A binder for this site on an M67 family metallopeptidase from Nitrospirota must cover exposed methionines and aromatic rings while satisfying the polar groups among them. Here the binder is a nanobody, numbered sequentially rather than by antibody convention. All structures and outcomes are computed, and none is measured.

Target: MSKCDPSHFSAKLIIPGHFLTEIILHCQEQSPYEACGILAGKNNVVEKVFKMTNVEKSSVSYLMDSREQFIAMKEMSGLGLAMVAIYHSHPVSSAYPSPKDISLAFYPDTFHVIVSLASGAAVIKAFEIKDGVREIEIIETH

Starting nanobody, the first baseline: QVQLQESGGGLVQAGGSLRLSCAASGNISTLGFMGWYRQAPGKEREFVAAILGNGGTEYADSVKGRFTISRDNAKNTVYLQMNSLKPEDTAVYYCASNFERYWGQGTQVTVSS

The two are predicted to dock like this:
């Protein structure tokens, strides 16, 4: 009946610690605007962070610059990497997808990472947005 | 069960036009990144055109001004309008989605002189 079976956390996003630091710093730097970017890698392991410009310059929404997305796609192709996740920040709300985030989740097989700056410490969570929202585990590696 | 299906290829004389279609099905959406690529015999696959979720477009220099990518959200379909075709446009044309994650099977375009 419930979808809260522990086996639903088998999907994992693996982020080396220095990339996690890079993501959080980018989100803090862009506050009070939402920051955004692409996490590229292999087998759910992040190997590169593409920090993107939020062309909306908004604290409640984001839109990644089109040319930057295309350049990132070409670089990922040249490096043999795939888009593993898209990230953005919530400067004042919790680390959970808004209704707008859900409606604009065009890549159901890509993880969605949300960094909340609402409390004193950054809170980072990852989600699968495919016929609903399911939180997945982030594994920080060294 | 084809998730990306190209159509509209064929034989055309130089200077002519063709419109390729890419229909997406299953859990693939055309609302995000969609791209067209091509591969001529003996060559590596190359980028042709892309349309992004916000409607932004990008083109390879070799096709700018001649090719136009567009999207019909209601039909979950992306198009490539190819005008002023040249023999060097001869290739198998592939549609891709989700930043090159999913690929179609290809449609042949042959431009005769």
């Amino acid at each position: 009946m419930s979808k809260c079976d522990p086996s639903h956390f088998s999907a994992k996003l693996i982020i080396p610690g220095h990339f996690l630091t890079e993501i959080i710093l980018h989100c803090q730097e862009q506050s009070p605007y939402e920051a955004c970017g692409i996490l590229a890698g292999k087998n759910n392991v992040v190997e590169k962070v593409f920090k993107m410009t939020n062309v909306e310059k908004s604290s409640v929404s984001y839109l990644m610059d089109s040319r930057e997305q295309f350049i990132a796609m070409k670089e990922m192709s040249g490096l043999g990497l795939a888009m593993v996740a898209i990230y953005h920040s919530h400067p004042v709300s919790s680390a959970y997808p808004s209704p707008k985030d859900i409606s604009l989740a065009f890549y159901p097989d890509t993880f969605h990472v949300i960094v909340s700056l609402a409390s004193g410490a950054a809170v980072i969570k990852a989600f699968e947005i495919k016929d609903g929202v399911r939180e997945i585990e982030i594994i920080e590696t060294h | 069960q084809v998730q990306l299906q190209e159509s509209g290829g064929g034989l055309v004389q130089a200077g002519g036009s063709l419109r390729l279609s890419c229909a997406a099905s299953g859990n693939i959406s055309t609302l995000g990144f969609m791209g067209w690529y091509r591969q001529a015999p003996g060559k590596e696959r190359e980028f042709v055109a892309a349309i992004l979720g916000n409607g932004g477009t990008e083109y390879a220099d070799s096709v700018k001004g001649r090719f136009t990518i567009s999207r019909d959200n209601a039909k979950n379909t992306v198009y490539l309008q190819m005008n002023s075709l040249k023999p060097e446009d001869t290739a198998v044309y592939y549609c891709a989605s989700n930043f090159e994650r999913y690929w179609g099977q290809g449609t042949q375009v042959t431009v005769s002189s």

## Round 1: positions 31, 54 and 58

The binder receives isoleucine in place of Leu31, tyrosine in place of Asn54 and glutamine in place of Glu58, and its predicted affinity falls sharply. Originally, Leu31 meets target Phe106, Asn54 hydrogen-bonds to target Ser66, and Glu58 lies against target Phe70. No reliable pose emerges to apportion blame.

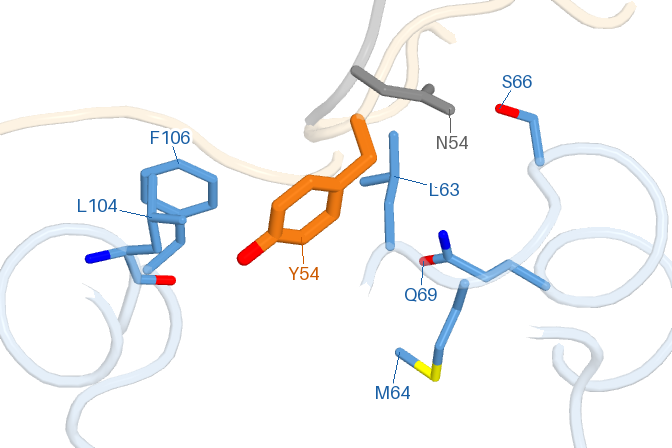
Tyrosine in place of Asn54, overlaid on the baseline pose near target Leu63 and Ser66, with the old side chain gray, the new orange and the target blue. These views use one predicted model apiece and draw its polar contacts as dashes; a bond that most other predictions lack is treated as absent in the text.

## Round 2: positions 32 and 101

Arginine in place of Gly32 with lysine in place of Arg101 is predicted to be strongly affinity-lowering. Gly32 grazes target Phe106 and Tyr107, while Arg101 bonds to target Asp109's backbone. Crowding or a lost bond is plausible, but the variant's placement is uncertain.

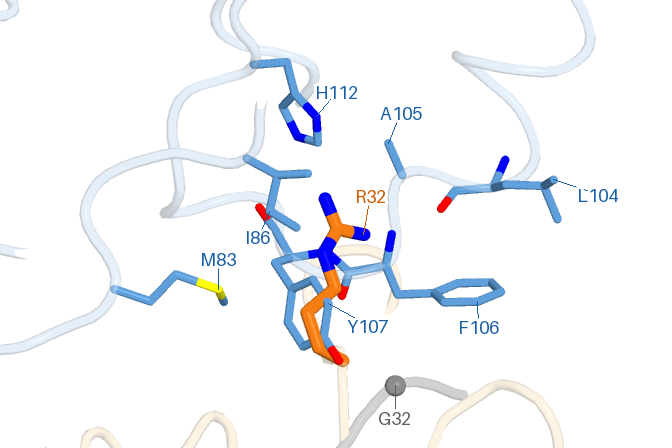
Arginine in place of Gly32, overlaid near target Phe106 and Tyr107.

## Round 3: positions 32 and 99

When phenylalanine is introduced in place of Gly32 and leucine in place of Phe99, the modelled complex is far weaker. Phe99, in CDR3, nestles among target Ile38, Gln69, Met73, Met76, Met83 and Tyr107. Leucine may underfill this largely nonpolar pocket, though no dependable pose confirms it.

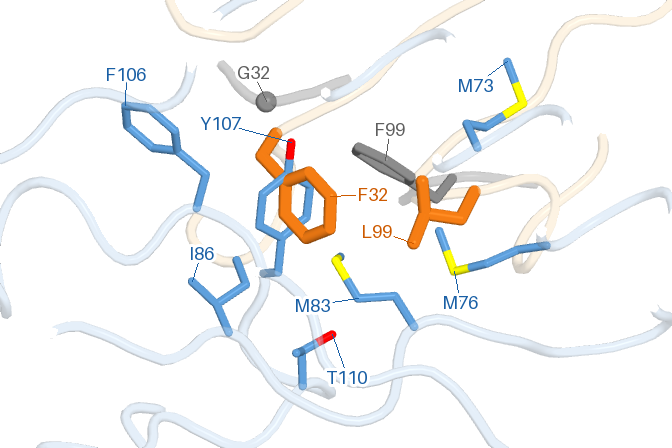
Leu99 and Phe32 swaps, overlaid near target Met73, Met83 and Tyr107.

## Round 4: positions 31 and 58

Phenylalanine in place of Leu31 with methionine in place of Glu58 seems to hurt predicted binding badly. The original residues touch target Phe106 and Phe70, respectively. Greasy replacements look reasonable beside those rings, and the unresolved pose leaves the loss unexplained.

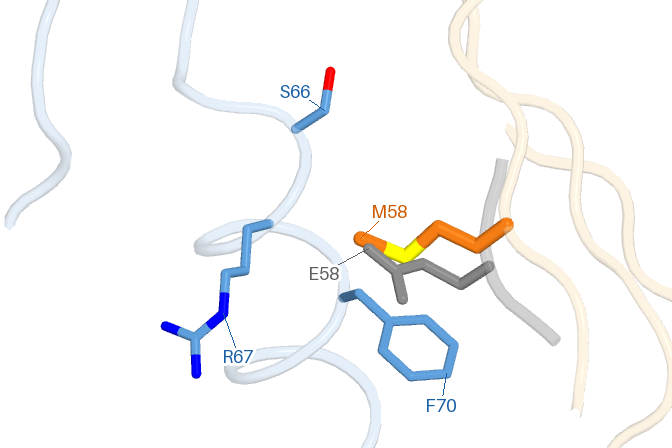
Methionine in place of Glu58, near target Arg67 and Phe70.

## Round 5: positions 99 and 102

The variant with serine in place of Phe99 and tryptophan in place of Tyr102 is expected to bind far worse. Its contacts are uncertain, but serine presumably leaves the pocket empty, and tryptophan may forfeit Tyr102's hydrogen bond to target Asp109.

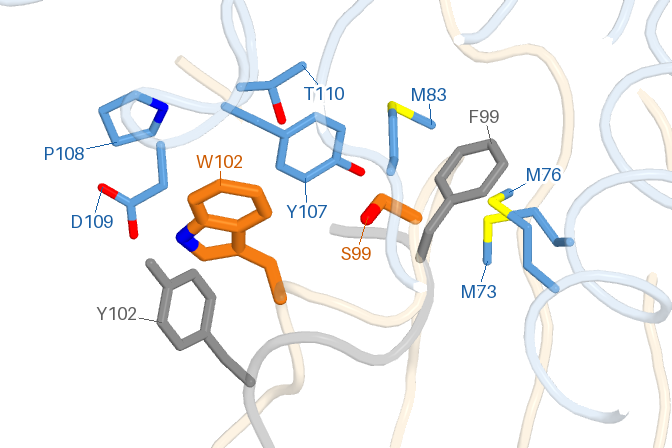
Ser99 and Trp102 swaps, near target Met83 and Asp109.

## Round 6: positions 100 and 101

With aspartate in place of Glu100 and glycine in place of Arg101, predicted binding weakens greatly. The old residues hydrogen-bond to target Ser77 and Asp109, respectively. No clear pose forms, but shortening one side chain and deleting the other could break those links.

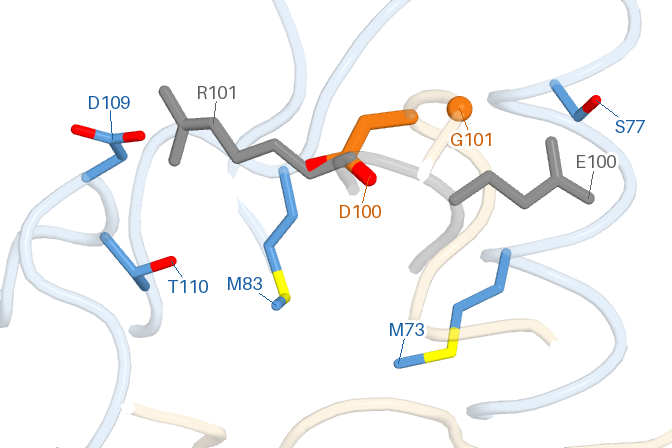
Asp100 and Gly101 swaps, near target Ser77 and Asp109.

## Round 7: positions 31 and 54

The binder receives serine in place of Leu31 and tyrosine in place of Asn54, and its predicted affinity rises. Ser31, in CDR1, still touches target Phe106. Tyr54, in CDR2, gives up the bond to target Ser66 but extends its packing from Leu63 to Leu104 and Phe106. The same tyrosine appears in round 1, so the accompanying swaps evidently matter. Both changes enter the baseline.

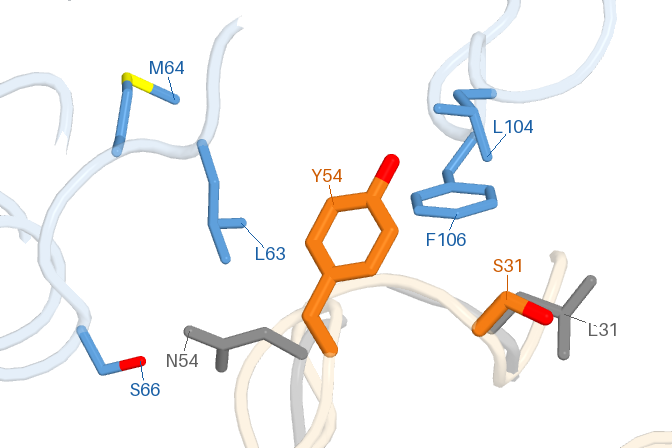
Tyr54 and Ser31 swaps, near target Leu63, Leu104 and Phe106.

## Round 8: positions 31 and 99

Aspartate in place of Ser31 with methionine in place of Phe99 is computed to be strongly affinity-lowering. No trustworthy pose results. A charge beside target Phe106 could be costly, as could a flexible chain replacing the pocket's rigid ring.

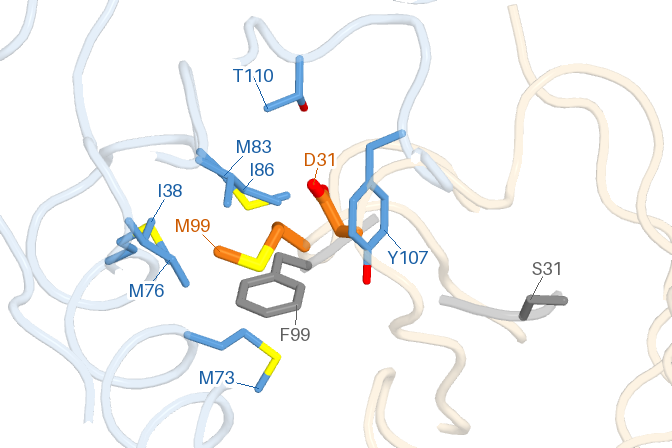
Met99 and Asp31 swaps, overlaid near target Met76, Met83 and Tyr107.

## Round 9: positions 28, 54 and 56

When lysine goes in place of Ile28, asparagine in place of Tyr54 and alanine in place of Gly56, the modelled complex is tighter. Lys28 reaches target Phe106, whereas isoleucine has no steady partner. Asn54 trades tyrosine's packing for the bond to target Ser66, and Ala56 brushes target Phe70. Binder Glu58 moves its salt bridge from target Arg67 to Lys74. All three swaps carry forward, sharing the credit.

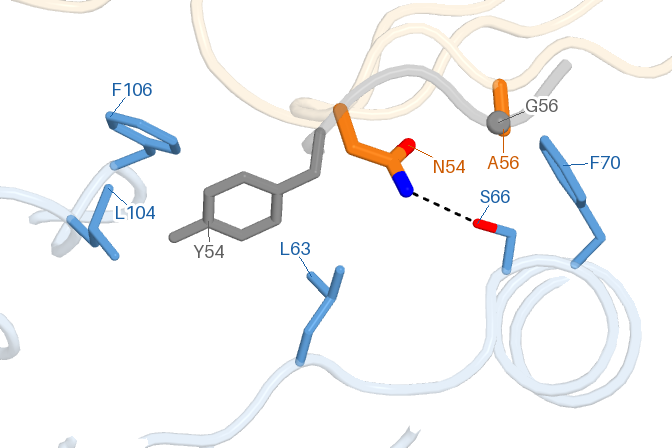
Asn54 and Ala56 swaps, near target Ser66 and Phe70.

## Round 10: positions 33, 52 and 98

Histidine in place of Phe33, glycine in place of Leu52 and leucine in place of Asn98 seem to hurt predicted binding severely. In the baseline, Phe33 and Asn98 contact target Tyr107, while Leu52 covers target Ser66, Gln69 and Phe70. Lost nonpolar packing may be responsible, although the new contacts are undetermined.

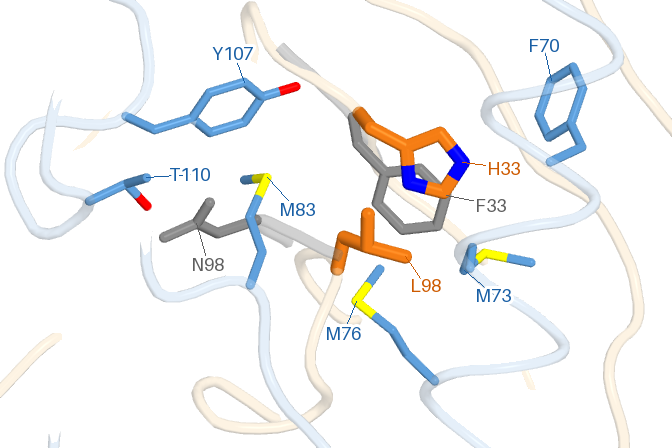
His33 and Leu98 swaps, overlaid near target Met73 and Tyr107.

## Round 11: positions 58 and 98

The variant with tyrosine in place of Glu58 and lysine in place of Asn98 is expected to bind far worse. Tyrosine cannot keep the salt bridge to target Lys74, and lysine may fit poorly beside target Tyr107. Without a settled pose, either cause is conjecture.

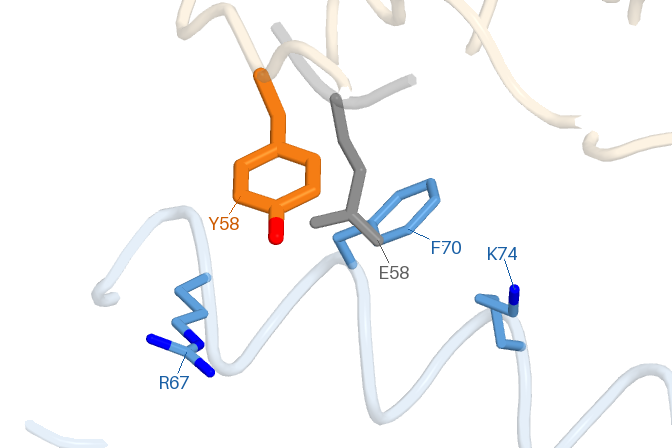
Tyrosine in place of Glu58, near target Phe70 and Lys74.

## Round 12: positions 57 and 99

With leucine in place of Thr57 and valine in place of Phe99, predicted binding weakens greatly. Either residue at 57 only skims target Phe70. Val99 touches target Met73, Met76 and Ser77 but loses Ile38, Gln69 and Met83, suggesting it is too short for the pocket. The binder shifts, and its Phe33 loses a backbone bond to target Tyr107.

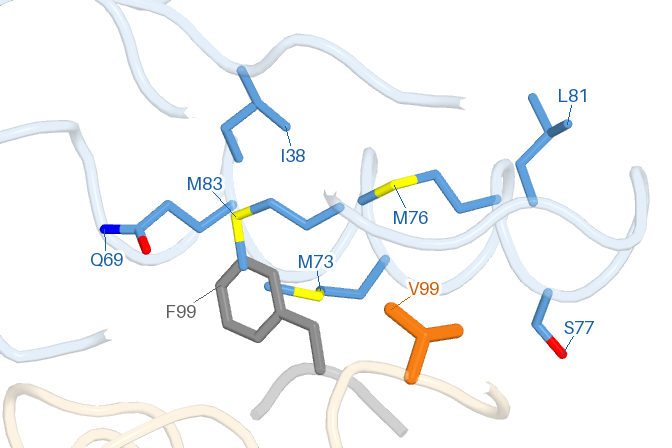
Valine in place of Phe99, near target Ile38, Met76 and Met83.

## Round 13: positions 54 and 100

The binder receives glutamate in place of Asn54 and leucine in place of Glu100, and its predicted affinity rises. The longer Glu54 keeps the hydrogen bond to target Ser66, adds one to Gln69 and touches Leu63. Leu100 surrenders a bond to target Ser77 but lies against Met73, Met76, Ser77 and Ala82, a patch that plausibly suits hydrocarbon better than charge. The pair, untested separately, joins the baseline.

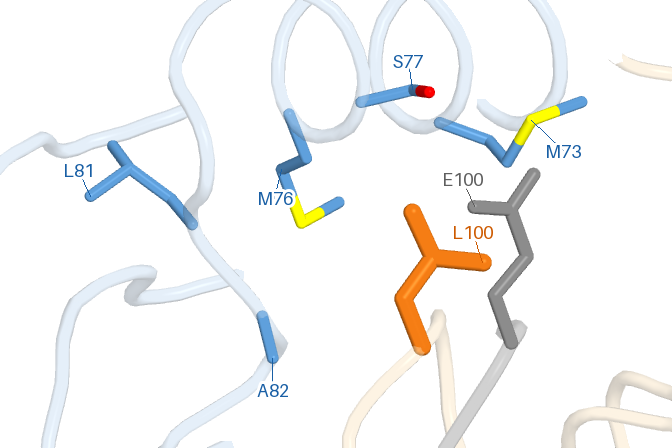
Leucine in place of Glu100, near target Met73, Met76 and Ala82.

## Round 14: positions 52, 56 and 101

Tyrosine in place of Leu52, threonine in place of Ala56 and histidine in place of Arg101 are together predicted to be strongly affinity-lowering. Leu52 and Ala56 both rest on target Phe70, where extra bulk may clash. Histidine may also miss Arg101's current partners, target Asn44 and the Met83 backbone. The pose is too uncertain to tell.

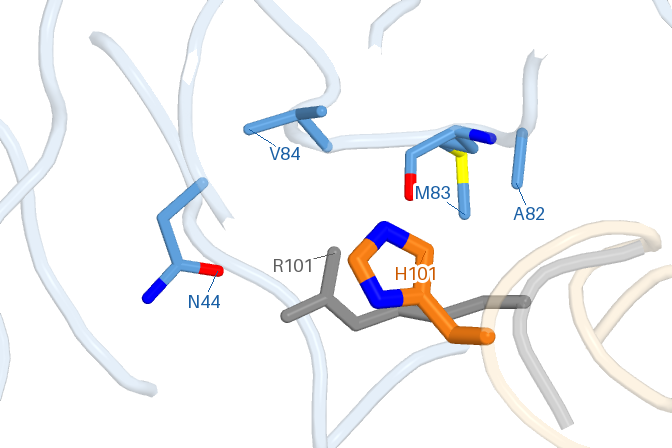
Histidine in place of Arg101, overlaid near target Asn44 and Met83.

## Round 15: positions 52 and 98

When methionine is introduced in place of Leu52 and leucine in place of Asn98, the modelled complex is far weaker. Met52 keeps the same neighbors. Leu98 meets target Met73, abandoning asparagine's contact with Tyr107 and hydrogen bond to Thr110. The binder shifts and its Phe33 stops packing against target Tyr107, which suggests, without proving, that position 98 is responsible.

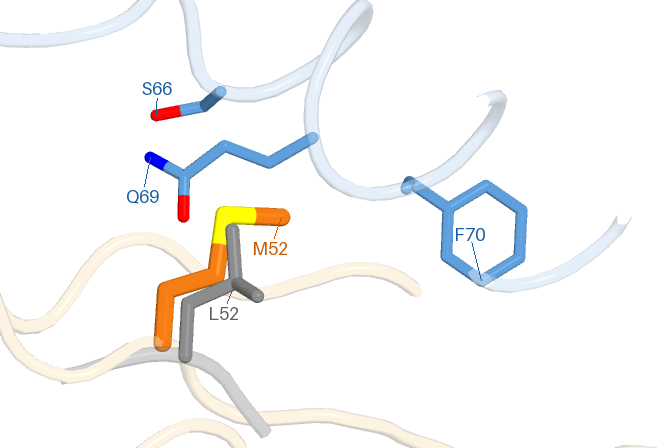
Methionine in place of Leu52, near target Ser66, Gln69 and Phe70.

## Round 16: positions 99 and 101

Isoleucine in place of Phe99 with glutamine in place of Arg101 seems to hurt predicted binding badly. In a displaced pose, Ile99 only grazes target Ala82 and Met83, and Gln101 leans on that same alanine. Losing both the pocket packing and the bonds to target Asn44 and Met83 probably explains the drop.

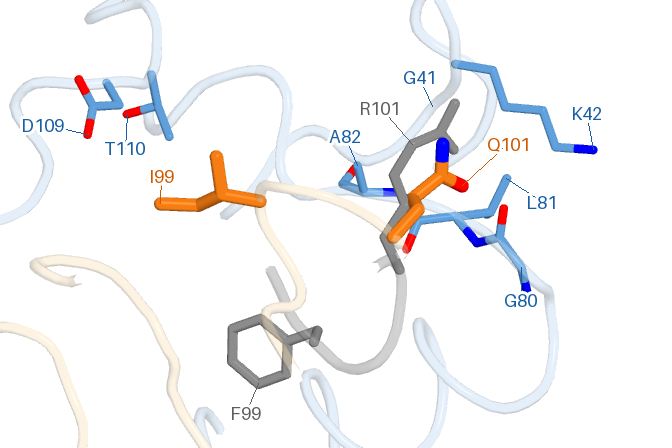
Ile99 and Gln101 swaps near target Leu81 and Ala82, with the old binder overlaid on the new pose.

## What the target wants

The best design comes from round 13 and is predicted to bind far better than the start. It carries the swaps to Lys28, Ser31, Glu54, Ala56 and Leu100.

Final nanobody: QVQLQESGGGLVQAGGSLRLSCAASGNKSTSGFMGWYRQAPGKEREFVAAILGEGATEYADSVKGRFTISRDNAKNTVYLQMNSLKPEDTAVYYCASNFLRYWGQGTQVTVSS

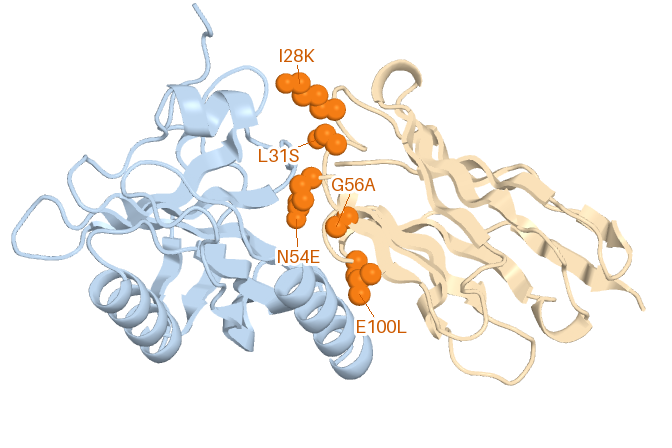
The final complex, with the target pale blue, the binder pale orange and side chains that differ from the start as orange spheres.

The predictions favor a nonpolar center: binder Phe99 in the methionine-rich pocket, Leu100 beside it, Phe33 against target Met73 and Tyr107, and Leu52 and a small Ala56 on target Phe70.

Around it, they favor polar side chains with matching partners: Glu54 with target Ser66 and Gln69, Glu58 with target Lys74, Asn98 with target Thr110, Arg101 with target Asn44, and Ser31 with the backbone of target Phe106.

They disfavor nonaromatic residues at binder position 99, bulk at 32, and replacement of Leu52, Glu58, Asn98 or Arg101. Each of these cautions rests on combined swaps, with the most varied evidence supporting the retention of Phe99.